The target, a DUF7673 domain-containing protein from Betaproteobacteria, has the sequence: MTENPNAGAAALPPAMQAPMVSSHPDPEVRAAFNRMYEERARREAERPKVDAEGREALGRLFKVAQSDTGQARRVAAFLLGCYNGERFPFDLTDFRGLDYGLFDDCLLVLRMDYQPRQEVHRYFDQGGLRFEQLAKDHGLTDVYKLRRELDDLRAGRGPG

The starting binder, a nanobody, has the sequence: QVQLQESGGGLVQAGGSLRLSCAASEHSYAISFVGWFRQAPGKEREFVAAIKLSDGSTYYADSVKGRFTISRDNAKRTQYLQMSSLKPEDTAVYYCAASLARRLWYNAEQWDYWGQGTQVTVSS

Modelled complex:
Amino acid sequence: MTENPNAGAAALPPAMQAPMVSSHPDPEVRAAFNRMYEERARREAERPKVDAEGREALGRLFKVAQSDTGQARRVAAFLLGCYNGERFPFDLTDFRGLDYGLFDDCLLVLRMDYQPRQEVHRYFDQGGLRFEQLAKDHGLTDVYKLRRELDDLRAGRGPG
Amino acid sequence: QVQLQESGGGLVQAGGSLRLSCAASEHSYAISFVGWFRQAPGKEREFVAAIKLSDGSTYYADSVKGRFTISRDNAKRTQYLQMSSLKPEDTAVYYCAASLARRLWYNAEQWDYWGQGTQVTVSS
């Protein structure tokens, strides 16, 4: 599992290269710019750890989603929501049904996926097929497929 | 497996127009974006244009805005790239593509299905 190597490693991000001094005459505005640059720099420094922990959590969650435990469907629904929330909407109250460790793993994935380097399925070999199969295995509703089937039935093109 | 087939490439004079077509072998509810990339010799594959299938939104690289138009016939599972005001810099192999991704459509590495490519050559 690899991302585009060295694409961003050759130079510091613009925020990392920015001078720490704003020339704005208002001291409160200068302070606000400095706080913004410091926060941006802190987040960039954390990215390797956030991505590493998120990737490992994603792997653990996928394994749980493939199991026959009572929480597997809820974990699968979360993963499919990250993958394509327009097709597979995720009910946030389903988090209340997860054990602490699974919920913490979901949060790690969300932290990584907040500013993603790649889509969640790209972390897996043949990830598109694997995520689609996961949805089928749990009977998760694909909203676009359902809408199409309803339109076909209304037009007299349905199965029967 | 979705298979993509491009057509419509060729040789064209600068300032001319060309229309590329790309047909998909089968329907897939999983596809979020369809689009076009291009690759000139010795360069990386770069984004040209895309359509988000859920709402029909279109996206273009800055280098082609105003000159290229992407469109889609969903019933035929075919996307088109209408290229106008062509420049020698547009010379490349053009690739049709489809993606499961929802957010990283500009990044070629995030696209899941690719055609074999069709050559477009713009002579000066």

The site spans target loops around Glu86 and Glu119 and helical residues including His121, Arg122, Glu132 and Arg148. The nanobody's CDR3 supplies most of the contacts, while CDR1 reaches toward target Glu132 and Arg148 and CDR2 meets target Glu86. Numbering is sequential along each chain and follows no antibody scheme. All structures and binding outcomes described here come from computation, and none has been measured. Each mutant is compared with its parent, the best design up to that point.

The first mutant combines Arg103Tyr and Gln110Met in CDR3 and is predicted to bind better. Arg103 forms salt bridges with target Asp113 and Glu119, whereas the tyrosine finds no lasting partner. Met110 still rests against target Gln118 but lacks the glutamine's hydrogen bond to the Glu119 backbone. The nanobody shifts, and its Trp105 gains packing against target Gln118 and Glu119 and a hydrogen bond to the latter. This may repay the lost polar contacts, although neither mutation can be credited alone. The mutant becomes the parent.

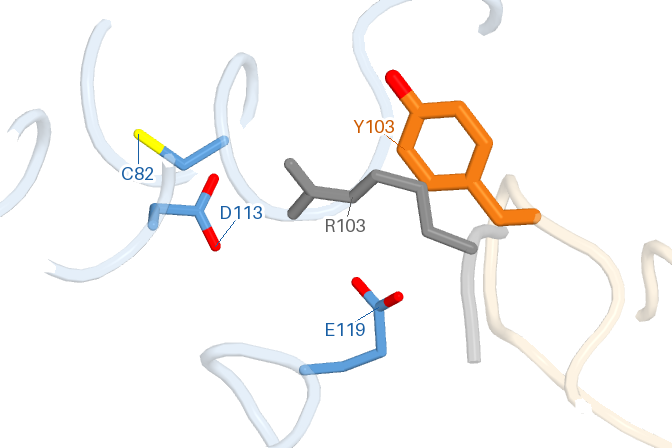
Arg103Tyr is shown with the old side chain in gray, the new one in orange, and target Cys82, Asp113 and Glu119 in blue. Here and below, any dashes link polar atoms that lie close in one sampled model; the discussion ignores those that don't recur across predictions.

Arg102Leu with Asp112Trp, also in CDR3, is strongly disfavored by the calculation. In the parent, Arg102 pairs with target Glu86, and Asp112 with target Arg122. Hydrophobic side chains can make neither salt bridge, and the mutant cannot be placed reliably on the target. Either loss could be responsible.

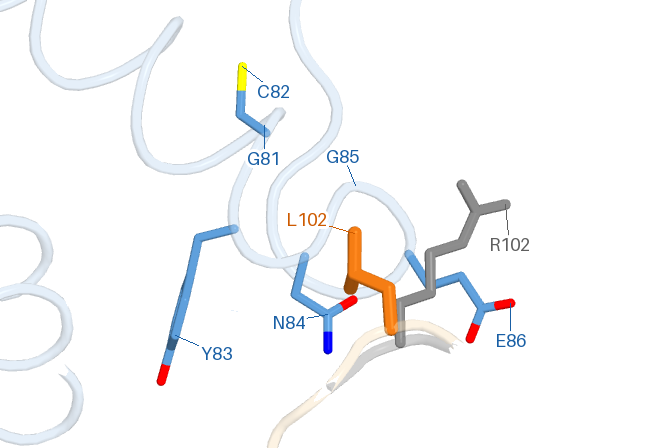
Arg102Leu is overlaid on the parent's pose near target Tyr83, Asn84 and Glu86.

Asp112Ser alone is predicted to bind far worse. The aspartate hydrogen-bonds to target His121 as well as pairing with Arg122, and without it no dependable binding mode emerges. Serine is polar but shorter and neutral, which suggests that this position needs the charge and reach of a carboxylate.

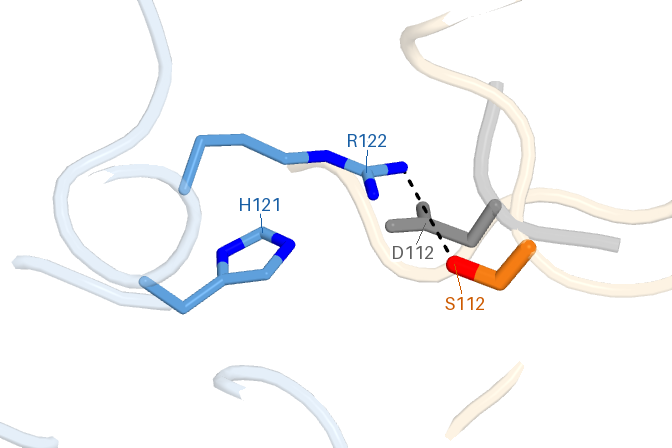
Asp112Ser is shown beside target His121 and Arg122.

In CDR1, Tyr29Asn gives a poorer predicted binder. The tyrosine lies against target Lys145 and Arg148, and asparagine trades that packing for a hydrogen bond to Arg148. Elsewhere, CDR3 gains contacts with target His121 and Arg122, while binder Trp105 loses its packing against target Gln118. A broad ring seems to serve position 29 better than a small amide.

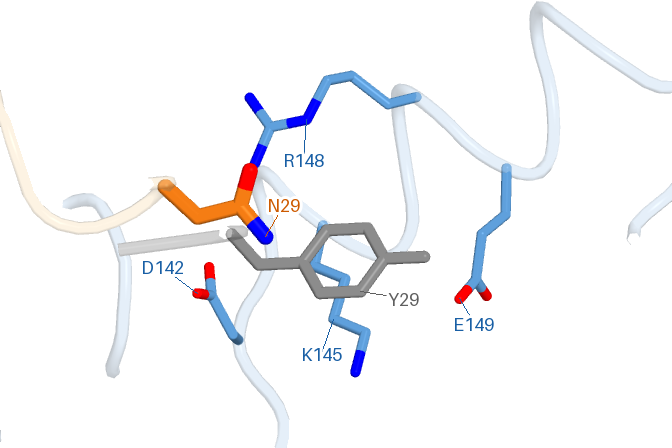
Tyr29Asn is shown with target Asp142, Lys145, Arg148 and Glu149.

The neighboring mutation Ala30Arg is predicted to destabilize the complex severely. Alanine sits against target Glu132, so a positive charge might seem attractive, yet the mutant has no well-defined placement. The likely difficulty is fitting a long side chain where a methyl group lay.

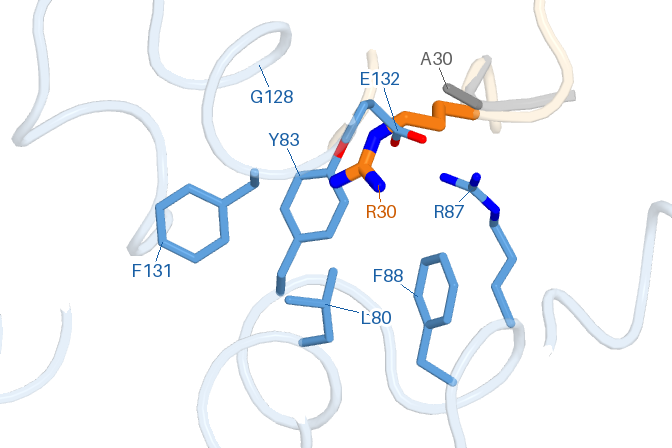
Ala30Arg is overlaid on the parent's pose among target Tyr83, Arg87, Phe131 and Glu132.

Leu100Tyr in CDR3 is predicted to be very harmful. Leucine contacts target His121, and with tyrosine the calculation settles on no credible complex. The longer, rigid ring and its hydroxyl may not fit a space suited to a branched aliphatic group.

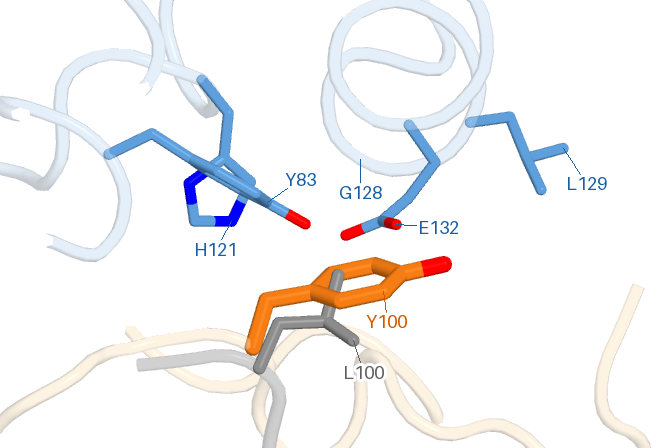
Leu100Tyr is shown with target Tyr83, His121, Gly128 and Glu132.

Ala101Gly is predicted to be harmless, leaving binding about unchanged. The methyl group that touches target Glu119 is gone, but the glycine backbone hydrogen-bonds to target Asn84, and binder His27 gains a hydrogen bond to target Arg148. These changes appear to cancel, and the parent keeps its alanine.

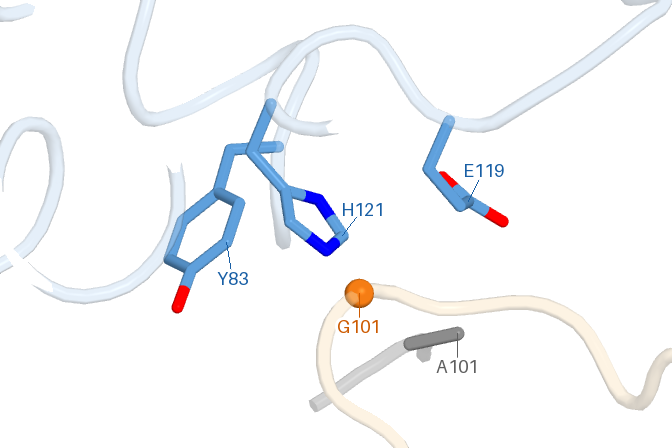
Ala101Gly is shown near target Tyr83, Glu119 and His121.

Tyr29Arg yields a much poorer predicted binder. The ring that leans on target Lys145 and Arg148 gives way to another positive charge. Repulsion on top of lost packing is a plausible cause, though the mutant's structure is too uncertain to confirm it.

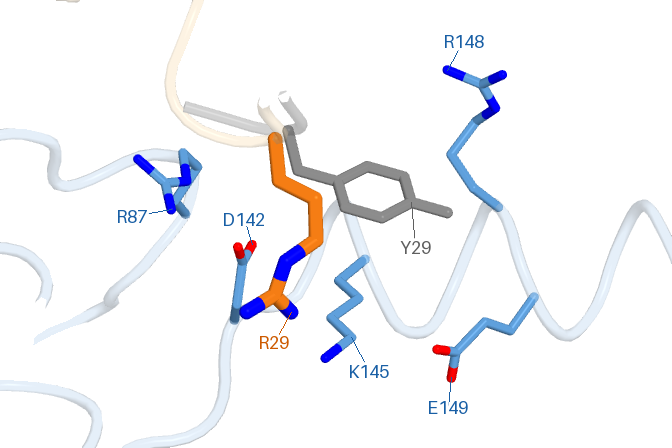
Tyr29Arg is overlaid on the parent's pose beside target Arg87, Lys145 and Arg148.

The calculation heavily disfavors Arg102Ala. Truncation removes both the charge that pairs with target Glu86 and the long chain that lies along Asn84 and Glu86, and no reliable pose remains. Arg102 therefore appears important even with binder Asp112 intact.

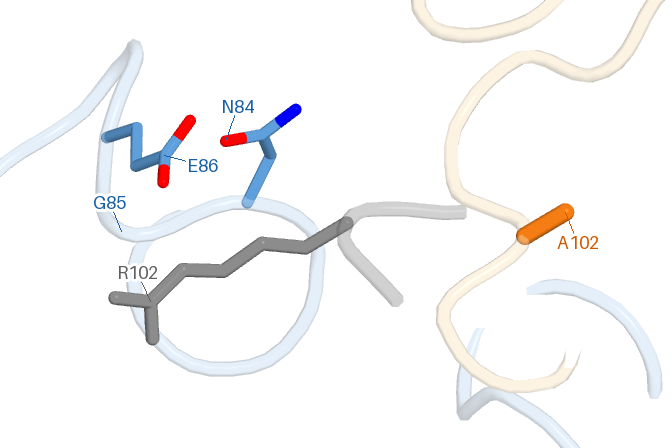
Arg102Ala is overlaid on the parent's pose at target Asn84, Gly85 and Glu86.

Arg102Lys together with Tyr103Gly is predicted to bind far worse. Lysine keeps the charge facing target Glu86 but lacks arginine's flat guanidinium group and its several hydrogen-bond donors. Tyr103 has no persistent target contact in this parent, but glycine could loosen CDR3. The mutant cannot be positioned with confidence, and the two effects cannot be separated.

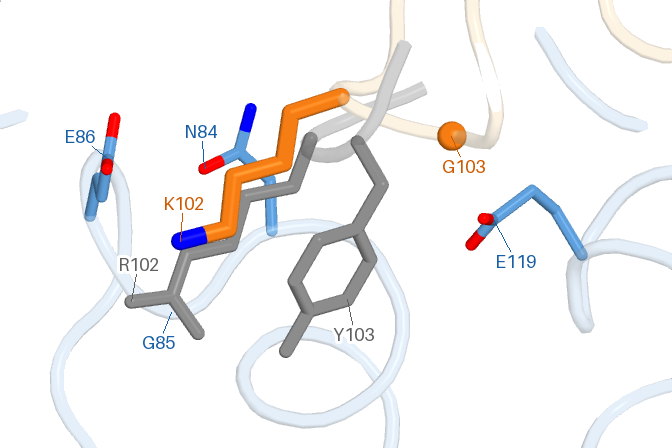
Arg102Lys and Tyr103Gly are overlaid on the parent's pose with target Asn84, Glu86 and Glu119.

Ala101Leu is predicted to destabilize the complex greatly. Alanine fits against target Glu119, whereas leucine leaves the binding mode unresolved. Since glycine is tolerated here, the position probably has room only for a small residue.

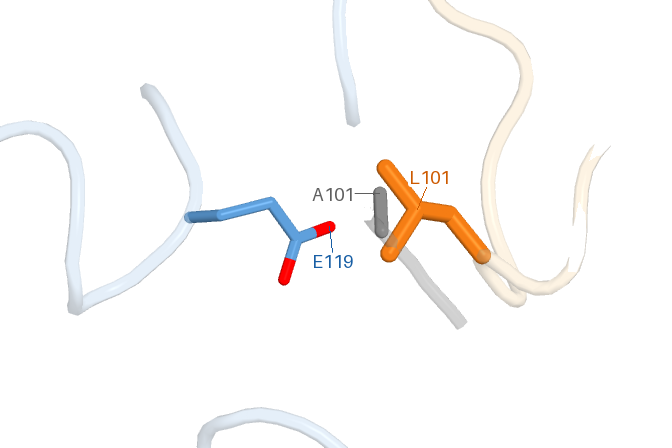
Ala101Leu is shown next to target Glu119.

Asp112Lys is predicted to be highly harmful. It replaces the acidic partner of target His121 and Arg122 with a cation, and no convincing complex results. As with serine, the salt bridge cannot form, and repulsion from Arg122 may add to the cost.

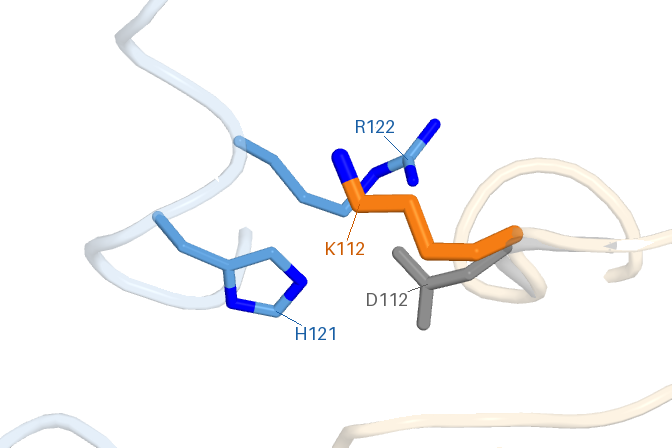
Asp112Lys is overlaid on the parent's pose beside target His121 and Arg122.

Trp105Tyr in CDR3 is predicted to stabilize the complex greatly. Tryptophan covers target Pro116, Gln118 and Glu119 and hydrogen-bonds to Glu119. Tyrosine preserves both kinds of contact with Glu119 and exchanges the others for target Ala7. Elsewhere, binder Arg102 gains a hydrogen bond to the backbone of target Met1, and the backbones of binder Met110 and Trp111 bond to target Arg122. The smaller ring, still able to donate a hydrogen bond, may let the whole loop seat more closely. This mutant becomes the parent.

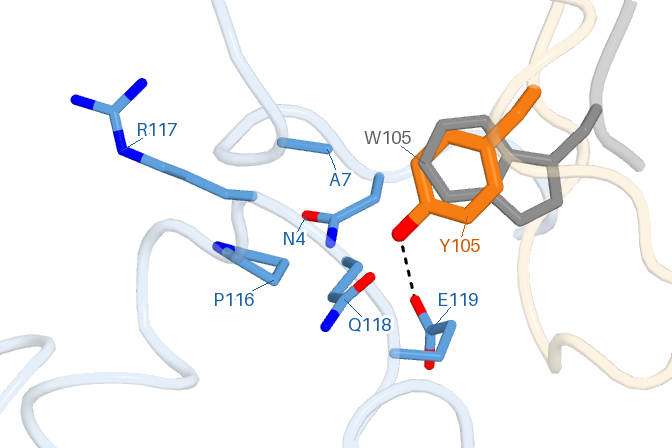
Trp105Tyr is shown with target Asn4, Ala7, Pro116, Gln118 and Glu119.

On this parent, Asp112Trp alone is predicted to bind far worse. The aspartate packs against and hydrogen-bonds to target His121 while pairing with Arg122, and the bulky, neutral indole yields no trustworthy pose. Small, basic and aromatic replacements all fare badly, pointing to the missing carboxylate as their common problem.

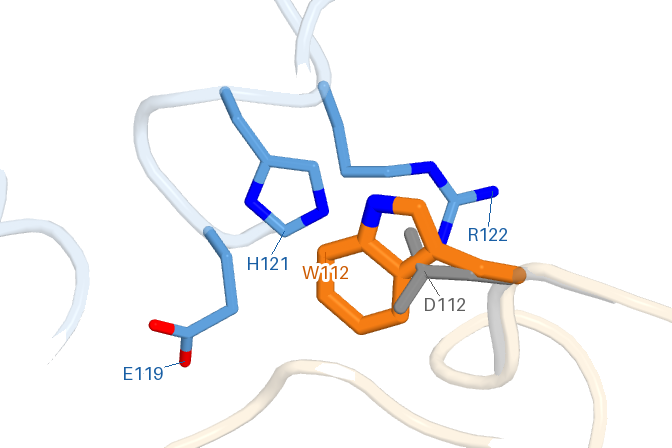
Asp112Trp is overlaid on the parent's pose near target Glu119, His121 and Arg122.

Ser32Pro in CDR1 is favored by the calculation. Serine hydrogen-bonds to target Asn84, which proline only grazes, so the contacts do not explain the gain. Proline restricts the backbone and might hold CDR1 in a suitable shape. The mutation is carried forward.

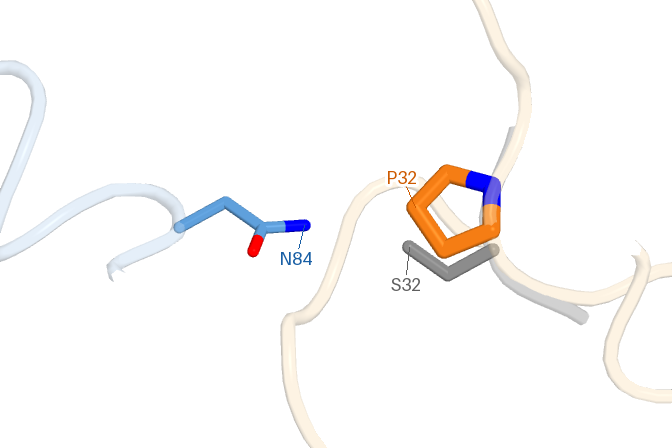
Ser32Pro is shown beside target Asn84.

Leu104Ser in CDR3 makes a far poorer predicted binder. The leucine's backbone hydrogen-bonds to that of target Thr2. Serine could in principle do the same, so this contact does not account for the mutant's uncertain placement. The leucine side chain may instead support the loop's conformation.

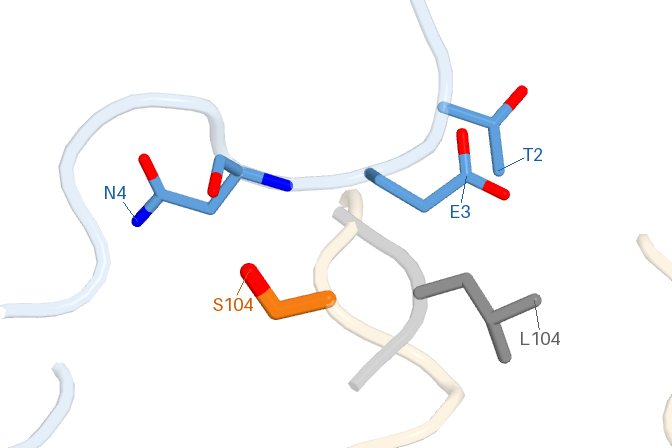
Leu104Ser is overlaid on the parent's pose with target Thr2, Glu3 and Asn4.

Tyr29Ser combined with the reversion Tyr103Arg is strongly disfavored by the calculation. In the current parent, Tyr29 rests on target Glu132, and Tyr103 lies along target Met1 through Asn4. Ser29 instead makes a backbone hydrogen bond to target Arg148, while Arg103 scarcely reaches target Glu119 and recovers neither original salt bridge. The nanobody moves, and its Ala30 gains a backbone hydrogen bond to target Arg87, but its Phe33 and Tyr59 lose their packing against target Thr2 and its Arg102 loses the bond to target Met1. Reduced contact with the target's N-terminus may explain the result, although both mutations could contribute. The parent is retained.

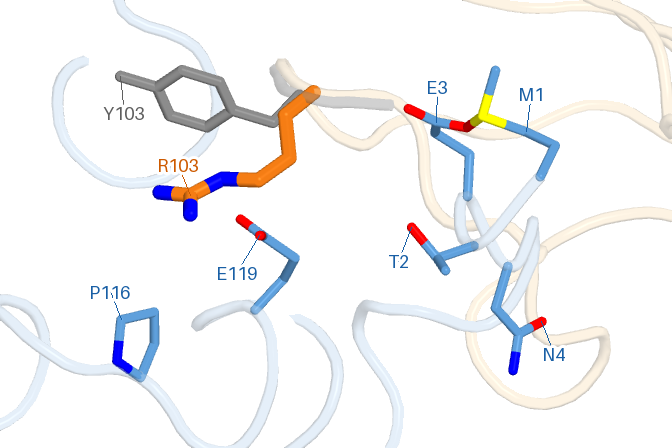
Tyr103Arg is shown with target Met1 through Asn4, Pro116 and Glu119.

The best design overall carries Ser32Pro, Arg103Tyr, Trp105Tyr and Gln110Met. It is predicted to bind far better than the starting nanobody, with a confidently modelled interface. Its sequence is: QVQLQESGGGLVQAGGSLRLSCAASEHSYAIPFVGWFRQAPGKEREFVAAIKLSDGSTYYADSVKGRFTISRDNAKRTQYLQMSSLKPEDTAVYYCAASLARYLYYNAEMWDYWGQGTQVTVSS

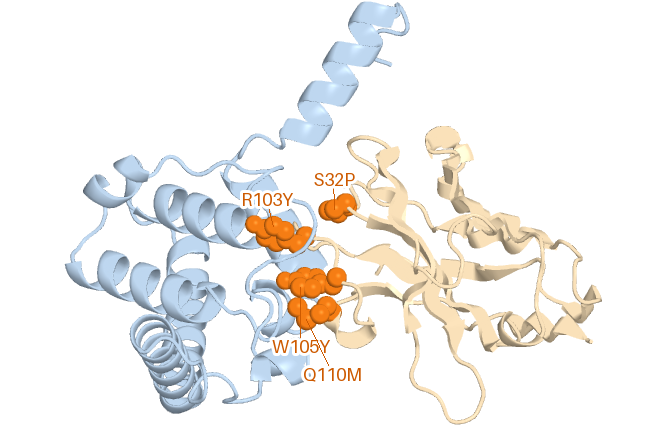
The final complex is shown with the target in pale blue, the binder in pale orange and the side chains that differ from the start as orange spheres.

Against this target, the predictions favor a CDR3 anchored by two opposite charges: arginine at 102 for target Glu86, and aspartate at 112 for target His121 and Arg122. Between these anchors, they prefer tyrosine to tryptophan at 105, facing target Glu119, and retain Tyr103 and Leu104 along the target's N-terminus. Binder Met110 lies against target Arg117 and Gln118, though its benefit is seen only together with Tyr103. The predictions also favor leucine at binder position 100, alanine or glycine at 101, and a CDR1 with Tyr29, Ala30 and Pro32. They argue against removing either anchoring charge, adding bulk at 30, 100 or 101, shrinking Leu104 to serine, or replacing the ring at 29 with a small polar or basic side chain.